# Nanobody mutations against a Heimdallarchaeota winged helix protein

The target is a winged helix DNA-binding domain-containing protein from unclassified Candidatus Heimdallarchaeota.

Target sequence: MEKENNEIELPPTDEIFSISARFSIMFLLYINKKISFTNLQKLLNLTPGNLSHHLNKLMEQDFIETKKMIFSKRPINMIFITEKGKEEFSTYLSKFKSVLDRIEKE

Starting nanobody, numbered sequentially rather than by an antibody scheme: QVQLQESGGGLVQAGDSLRLSCTTSGSLSSFEYVGWFRQAPGEEREFGASIDSDGKTDYADSVKGRFTISRDNAKNTVYLQMNSLKAEDTAVYYCAAFLGLGWGTGSPNIYWGQGTQVTVSS

Folding the sequences together gives this model.
Amino acid sequence: MEKENNEIELPPTDEIFSISARFSIMFLLYINKKISFTNLQKLLNLTPGNLSHHLNKLMEQDFIETKKMIFSKRPINMIFITEKGKEEFSTYLSKFKSVLDRIEKE
Amino acid sequence: QVQLQESGGGLVQAGDSLRLSCTTSGSLSSFEYVGWFRQAPGEEREFGASIDSDGKTDYADSVKGRFTISRDNAKNTVYLQMNSLKAEDTAVYYCAAFLGLGWGTGSPNIYWGQGTQVTVSS
């Protein structure tokens, strides 16, 4: 156990994960592993442009990747969480769990 | 568990029309795409037509103008109306559905029916 003091440090506002759309994208991918662009758009009620913006931010960090799948003449854009994305998002979530555990303990 | 059941295949003459049906075991609206593929003897399976959850359709060039895909959400059924049939339309027709979510691990995104034979005689 490290030092026990009265310092409770809330997780800092993460510029990537704290945006609610990006949090929701990462959460859905964390549990599902893959989701199509269209399903993300409908689940989150986002415009295509707004969703693309958030996906680009997540791709810049290597948290997600995209692959095209063929079902019809038009490719389907599938979104996958990367191993880096899983690790970073899991770490972000654990900071909240740590705070919650401390509060509930006392 | 996704199941697809085709019906309506049969033997017809060139120039005739035929309507195929595909009934899904779950809600049709949960699929991002539902469509029809076909496979002639000795050929690879090829795309025919698709319809998405918003009703937007897409067709292979070889059937465009002759085939019409439609959906009835209340019946969980997708239809393929095939008009002006030609001998080259002879094939096994497969219903397929695309689910745009992964369920944990390696679940498939594309589900297939068992196929229905369409034979067009001269």
């Amino acid at each position: 156990m490290e030092k026990e003091n009265n310092e409770i440090e809330l997780p800092p506002t993460d510029e990537i994960f704290s945006i609610s759309a990006r949090f929701s994208i990462m959460f859905l991918l964390y549990i599902n592993k893959k989701i199509s662009f269209t399903n993300l758009q409908k689940l989150l009620n986002l415009t295509p442009g707004n969703l693309s913006h958030h996906l680009n931010k997540l791709m810049e960090q290597d948290f997600i990747e995209t692959k095209k799948m063929i079902f019809s003449k038009r490719p389907i854009n599938m979104i996958f969480i990367t191993e880096k994305g899983k690790e970073e998002f899991s770490t972000y979530l654990s900071k909240f769990k740590s705070v919650l555990d401390r509060i509930e303990k006392e | 568990q996704v199941q697809l059941q085709e019906s309506g295949g049969g033997l017809v003459q060139a120039g005739d029309s035929l309507r195929l049906s595909c009934t899904t075991s779950g809600s049709l609206s949960s699929f991002e795409y539902v469509g029809w593929f076909r496979q002639a003897p000795g050929e690879e399976r090829e795309f025919g037509a698709s319809i998405d959850s918003d009703g937007k359709t897409d067709y292979a060039d070889s059937v465009k103008g002759r085939f019409t895909i439609s959906r009835d959400n209340a019946k969980n059924t997708v239809y393929l109306q095939m008009n002006s049939l030609k001998a080259e339309d002879t094939a096994v027709y497969y219903c397929a559905a695309f689910l745009g979510l992964g369920w944990g691990t390696g679940s498939p995104n594309i589900y297939w029916g068992q196929g229905t034979q369409v034979t067009v005689s001269s």

Every structure and binding effect here was computed, not measured.

## 1. Tyr33Leu + Asn109Pro

CDR1's Tyr33 rested against target Phe71 and Ile76, while CDR3's Asn109 hydrogen-bonded to target Lys34 and touched Met69. The modelled interaction got much weaker, with no reliable binding pose. Proline removes the hydrogen-bonding amide and constrains the loop, but either mutation could have been responsible.

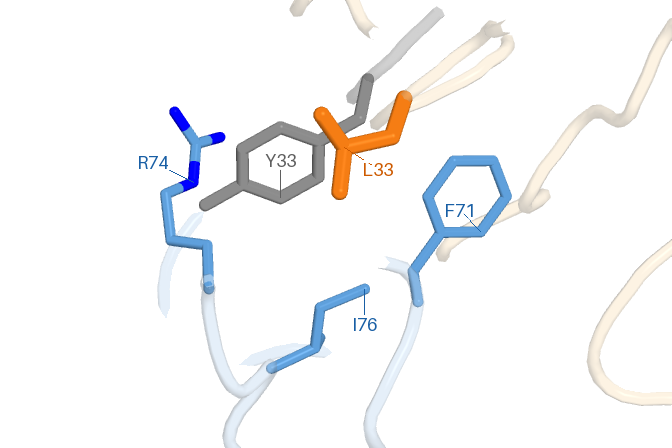
Tyr33Leu near target Phe71, Arg74 and Ile76, with the old side chain gray, the new one orange and target residues blue. Here and below, any dashes link polar atoms that lie close in one sampled model; only those that persist from model to model count as bonds in the text.

## 2. Gly100Asn

Gly100 in CDR3 made backbone hydrogen bonds to target Ser36 and Asn39. Asparagine here weakened the modelled interaction sharply and left the pose uncertain. This closely fitted loop may not have accommodated a side chain with its neighbors unchanged.

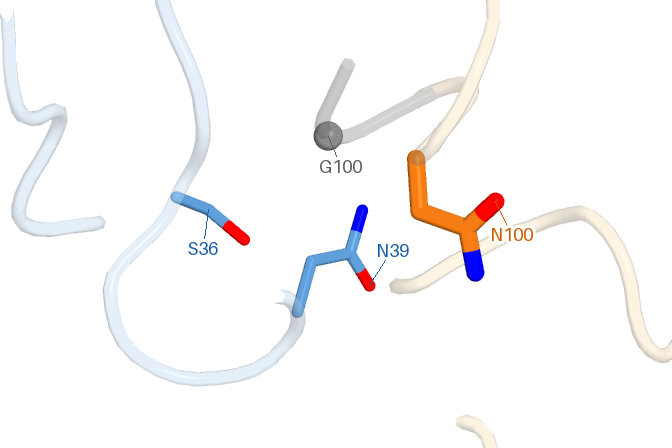
Gly100Asn overlaid on the parent's pose, near target Ser36 and Asn39.

## 3. Asp54Glu

Asp54 in CDR2 formed a salt bridge with target Lys42. The modelled interaction stayed about the same, and the parent was retained. Glutamate kept the bridge, suggesting that the flexible lysine could reach either acid.

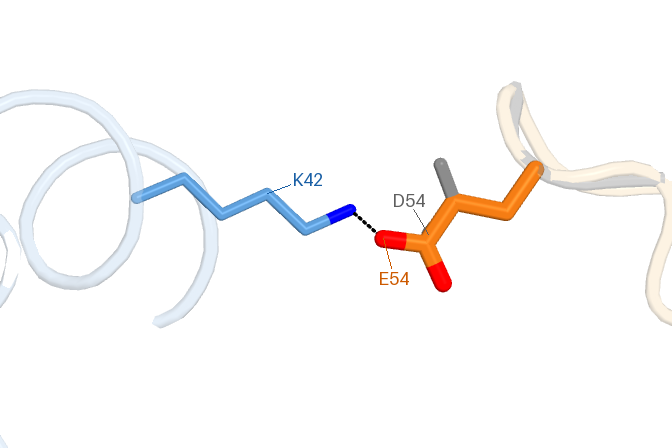
Asp54Glu and target Lys42, with the parent overlaid on the mutant's pose.

## 4. Tyr33Phe + Asp54Asn

Tyr33 contacted target Phe71 and Ile76, and Asp54 paired with target Lys42. This mutant had a far weaker modelled interaction and no dependable pose. Neutralizing the salt bridge was a plausible cause, though tyrosine's hydroxyl was lost too.

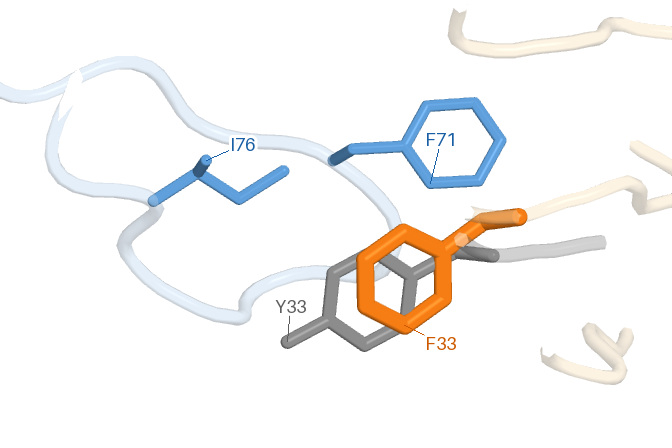
Tyr33Phe beside target Phe71 and Ile76.

## 5. Asp58Pro + Gly102His

CDR2's Asp58 only grazed target Ser72 and Lys73, while CDR3's Gly102 hydrogen-bonded backbone to backbone with target Lys34. Together the mutations made the modelled interaction much weaker, and no clear pose emerged. Proline may have distorted the backbone, or histidine may have crowded the pairing.

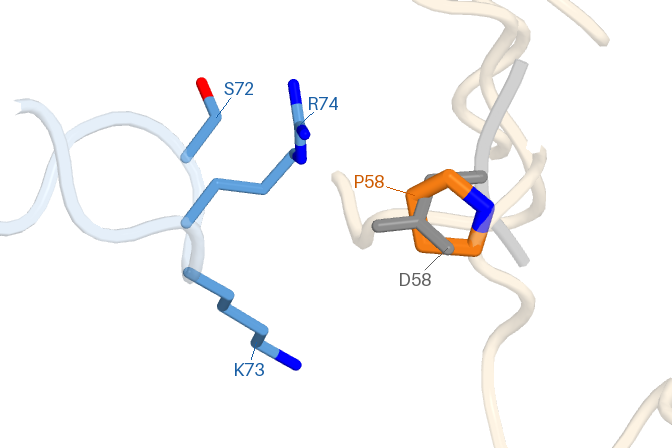
Asp58Pro near target Ser72, Lys73 and Arg74.

## 6. Ile110Glu

Ile110 in CDR3 lay against target Phe71. With glutamate, the modelled interaction became far weaker and the placement unreliable. Burying a charge beside that hydrophobic ring was probably costly.

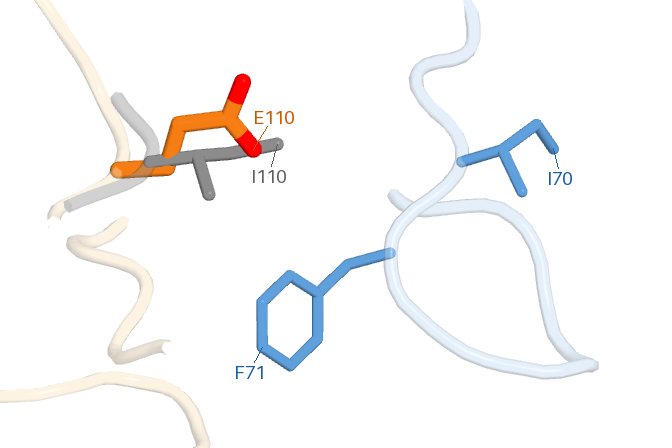
Ile110Glu overlaid on the parent's pose, near target Ile70 and Phe71.

## 7. Tyr33Met

Tyr33 sat against target Phe71 and Ile76. The modelled interaction got stronger, and this mutant became the parent. Met33 kept the Phe71 contact but lost Ile76, and CDR2's Asp52 gained a salt bridge to target Arg74. The flexible methionine may have preserved hydrophobic packing while letting that charge pair form.

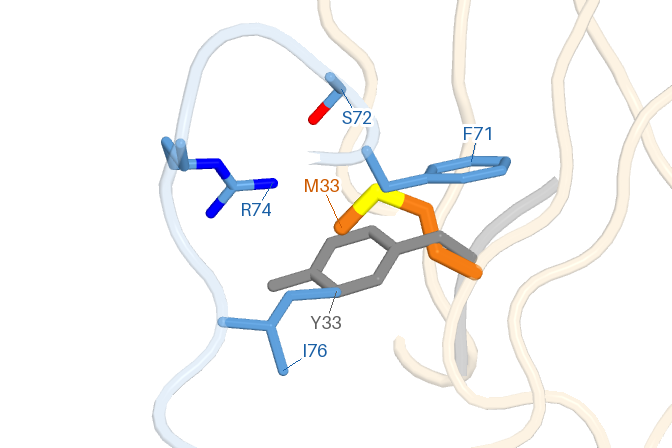
Tyr33Met among target Phe71, Ser72, Arg74 and Ile76.

## 8. Phe98Arg + Leu101Val

In CDR3, Phe98 nestled among target Met69, Phe71, Ile76 and Met78, and Leu101 touched target Ile35. A much weaker modelled interaction followed, without a trustworthy pose. Arginine was likely a poor match for that greasy patch, although the shorter valine may have contributed.

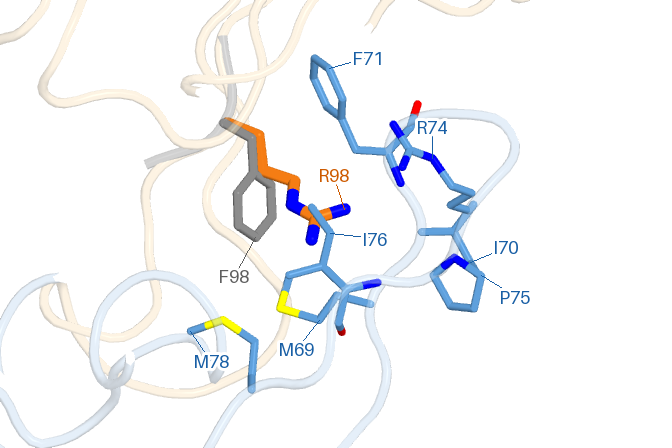
Phe98Arg overlaid on the parent's pose, near target Met69, Phe71, Ile76 and Met78.

## 9. Gly100Asn + Ser107Thr

In this parent's CDR3, Gly100 paired with the backbone of target Ser36, and Ser107 made a backbone hydrogen bond to target Lys34. The modelled interaction got weaker. Thr107 kept its bond, while Asn100 touched target Asn39 but lost the Ser36 pairing. That loss may have outweighed new contacts from binder Glu32 to target Ile76 and binder Leu101 to target Asn32.

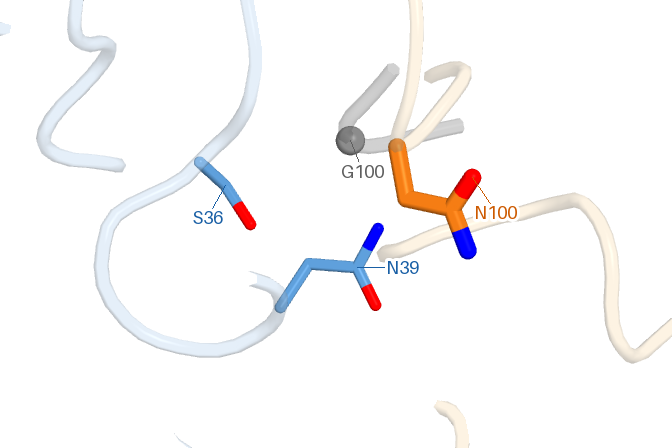
Gly100Asn beside target Ser36 and Asn39.

## 10. Gly100Asn

Gly100, the backbone partner of target Ser36, was now mutated alone in the Met33 parent. The modelled interaction weakened greatly, and the pose was unresolved. Met33 evidently was not enough to make asparagine fit.

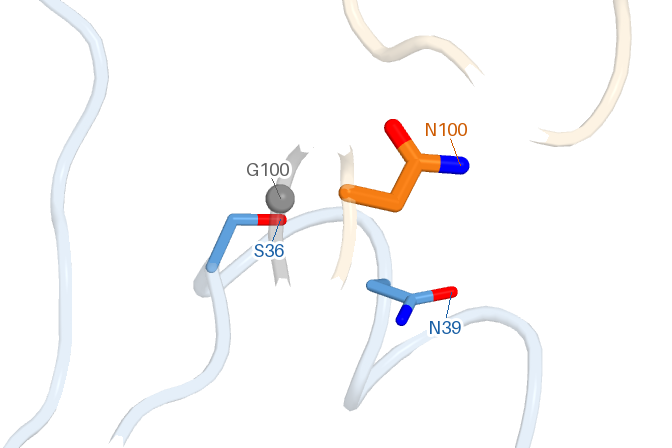
Gly100Asn near target Ser36 and Asn39.

## 11. Met33Tyr + Phe98Ile

Met33 touched target Phe71, and Phe98 covered target Met69, Phe71, Ile76 and Met78. The pair gave a far weaker modelled interaction and no convincing pose. The reversion undid an earlier gain, and branched isoleucine probably covered the patch less well than a flat ring.

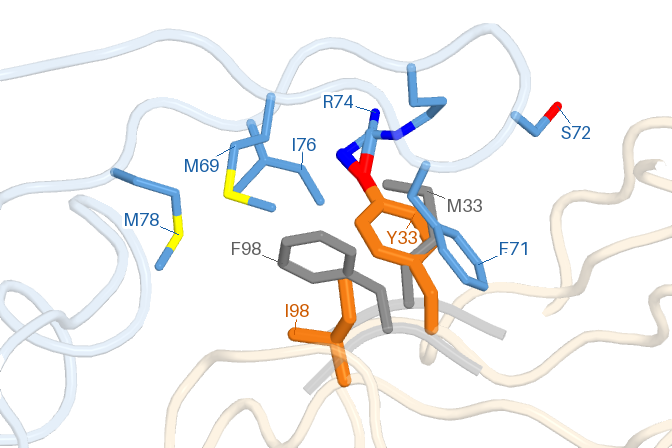
Met33Tyr + Phe98Ile near target Met69, Phe71, Ile76 and Met78.

## 12. Ala96Leu + Gly104Asp

In CDR3, Ala96 contacted target Phe71, while Gly104 just brushed target Asn32 and Lys33. Again the modelled interaction got much weaker, leaving the placement in doubt. Leucine may have crowded Phe71, or the loop may have needed glycine's flexibility.

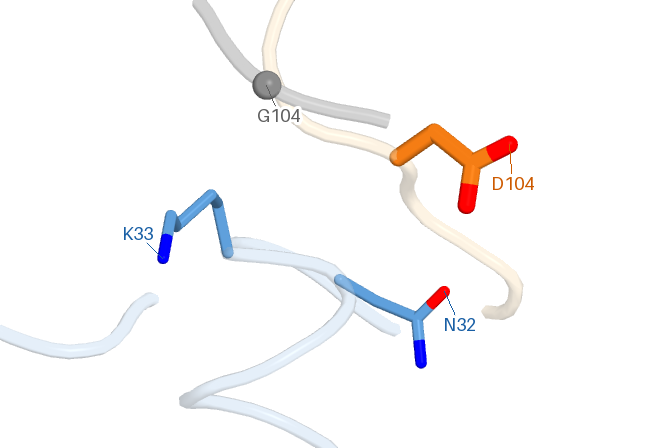
Gly104Asp overlaid on the parent's pose, near target Asn32 and Lys33.

## 13. Asp52Asn

Asp52 held the salt bridge to target Arg74. Swapping acid for amide made the modelled interaction far weaker, with no settled pose. Since the side chains are similar in size, the missing charge was the likely cause.

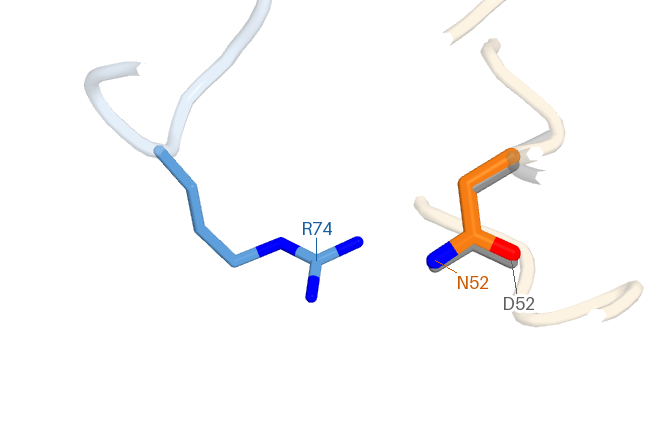
Asp52Asn overlaid on the parent's pose, near target Arg74.

## 14. Gly100Asn + Leu101Phe

Gly100 paired with the backbone of target Ser36, and Leu101 leaned on target Ile35. The modelled interaction got much stronger, making this the new parent.

Asn100 kept the Ser36 pairing and hydrogen-bonded to target Asn39 through both backbone and side chain. Phe101 spanned target Asn32 and Ile35. Elsewhere, binder Glu32 gained a hydrogen bond to target Thr38 and contact with Ile76, and binder Thr105 gained a backbone hydrogen bond to target Lys34.

The larger ring may have seated the loop so that asparagine, unfavorable beside Leu101, became useful. Phe101 was never tested alone, so the credit belongs to the pair.

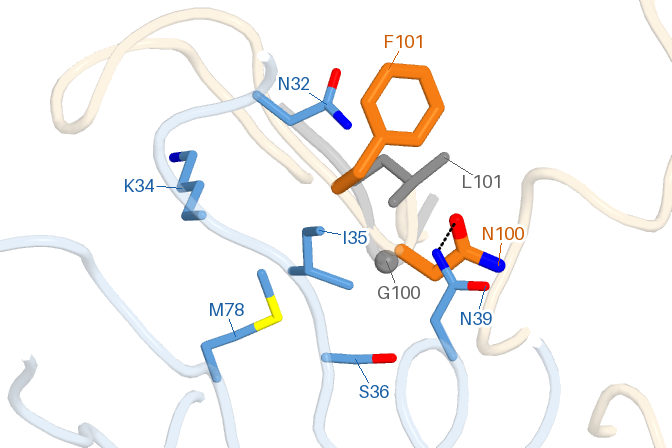
Gly100Asn + Leu101Phe near target Asn32, Ile35, Ser36 and Asn39.

## 15. Met33Trp + Gly102Ala

Met33 now touched target Phe71, Arg74 and Ile76, and Gly102 paired with the backbone of target Lys34. Enlarging both left the modelled interaction much weaker and the pose ill-defined. Either site may have lacked room.

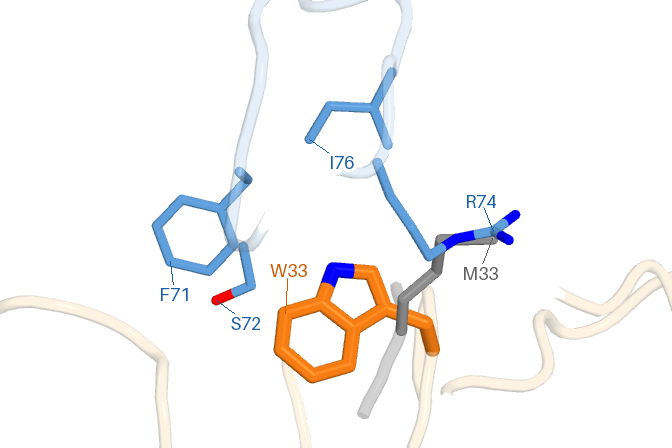
Met33Trp among target Phe71, Ser72, Arg74 and Ile76.

## 16. Asp52Val + Asn109Phe

Asp52 formed a salt bridge with target Arg74, and Asn109 hydrogen-bonded to target Lys34. The result was a far weaker modelled interaction with no credible pose. Neither hydrophobic replacement could make those polar contacts, though their separate costs were unknown.

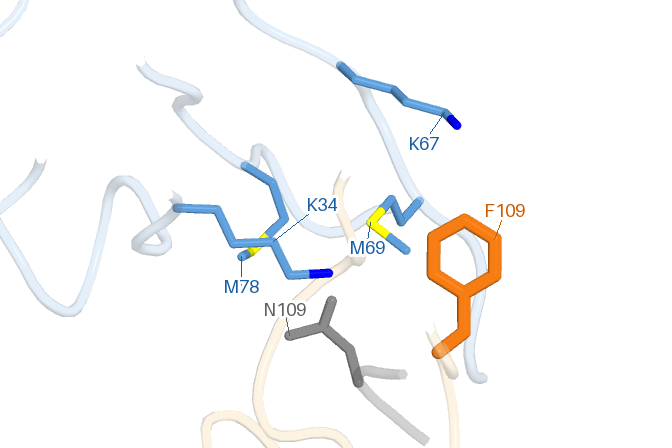
Asn109Phe overlaid on the parent's pose, near target Lys34, Lys67, Met69 and Met78.

## 17. Asp52Ser

Asp52, the partner of target Arg74, was changed on its own. The modelled interaction became much weaker. Ser52 made no consistent target contact, and binder Asp54 also lost its salt bridge to target Lys42. The charge at position 52 may therefore have helped position CDR2 as a whole.

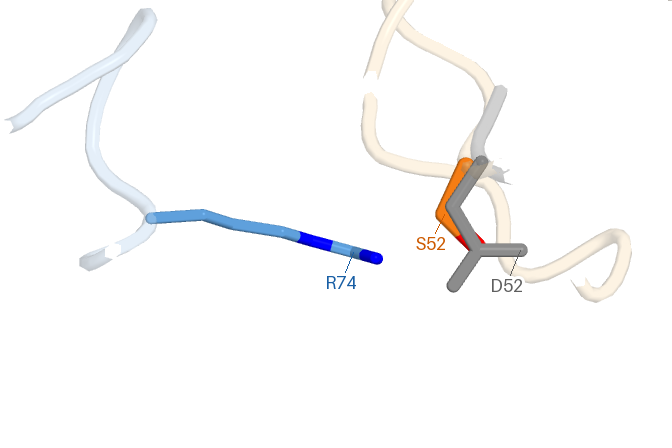
Asp52Ser near target Arg74.

## What this target wants from a binder

The best design was mutant 14, carrying Tyr33Met + Gly100Asn + Leu101Phe. Its interface was confidently predicted, and its modelled interaction was much stronger than the starting nanobody's.

Final sequence: QVQLQESGGGLVQAGDSLRLSCTTSGSLSSFEMVGWFRQAPGEEREFGASIDSDGKTDYADSVKGRFTISRDNAKNTVYLQMNSLKAEDTAVYYCAAFLNFGWGTGSPNIYWGQGTQVTVSS

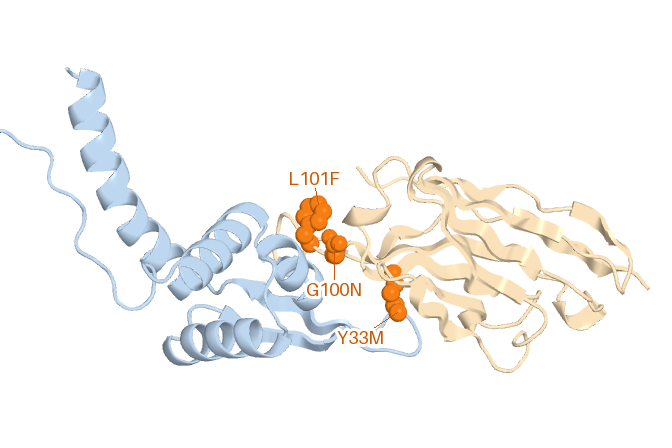
The final complex, with the target pale blue, the binder pale orange and side chains that differ from the start as orange spheres.

The predictions favored a hydrophobic cradle for target Phe71, built from binder Met33, Ala96, Phe98, Ile110 and framework Phe37, with Phe98 also covering target Met69, Ile76 and Met78. Methionine was preferred to tyrosine at binder position 33.

They also favored acids in CDR2 facing the target's basic residues: Asp52 for Arg74, and aspartate or glutamate at 54 for Lys42. In the final model, binder Asp58 paired with Arg74 as well.

Along the target's Lys34 to Ser36 strand, the preferred CDR3 kept its backbone hydrogen bonds, with Gly102 and Asn109 engaging Lys34. It combined polar Asn100, facing target Asn39, with aromatic Phe101 over target Asn32 and Ile35.

The clearest things to avoid, by these predictions, were neutralizing binder position 52, putting an acid at 110, and introducing Asn100 without Phe101. Prolines, replacements for Phe98 or Asn109, and extra bulk at 96, 102 or 104 also looked unfavorable, but these were tested only alongside other mutations.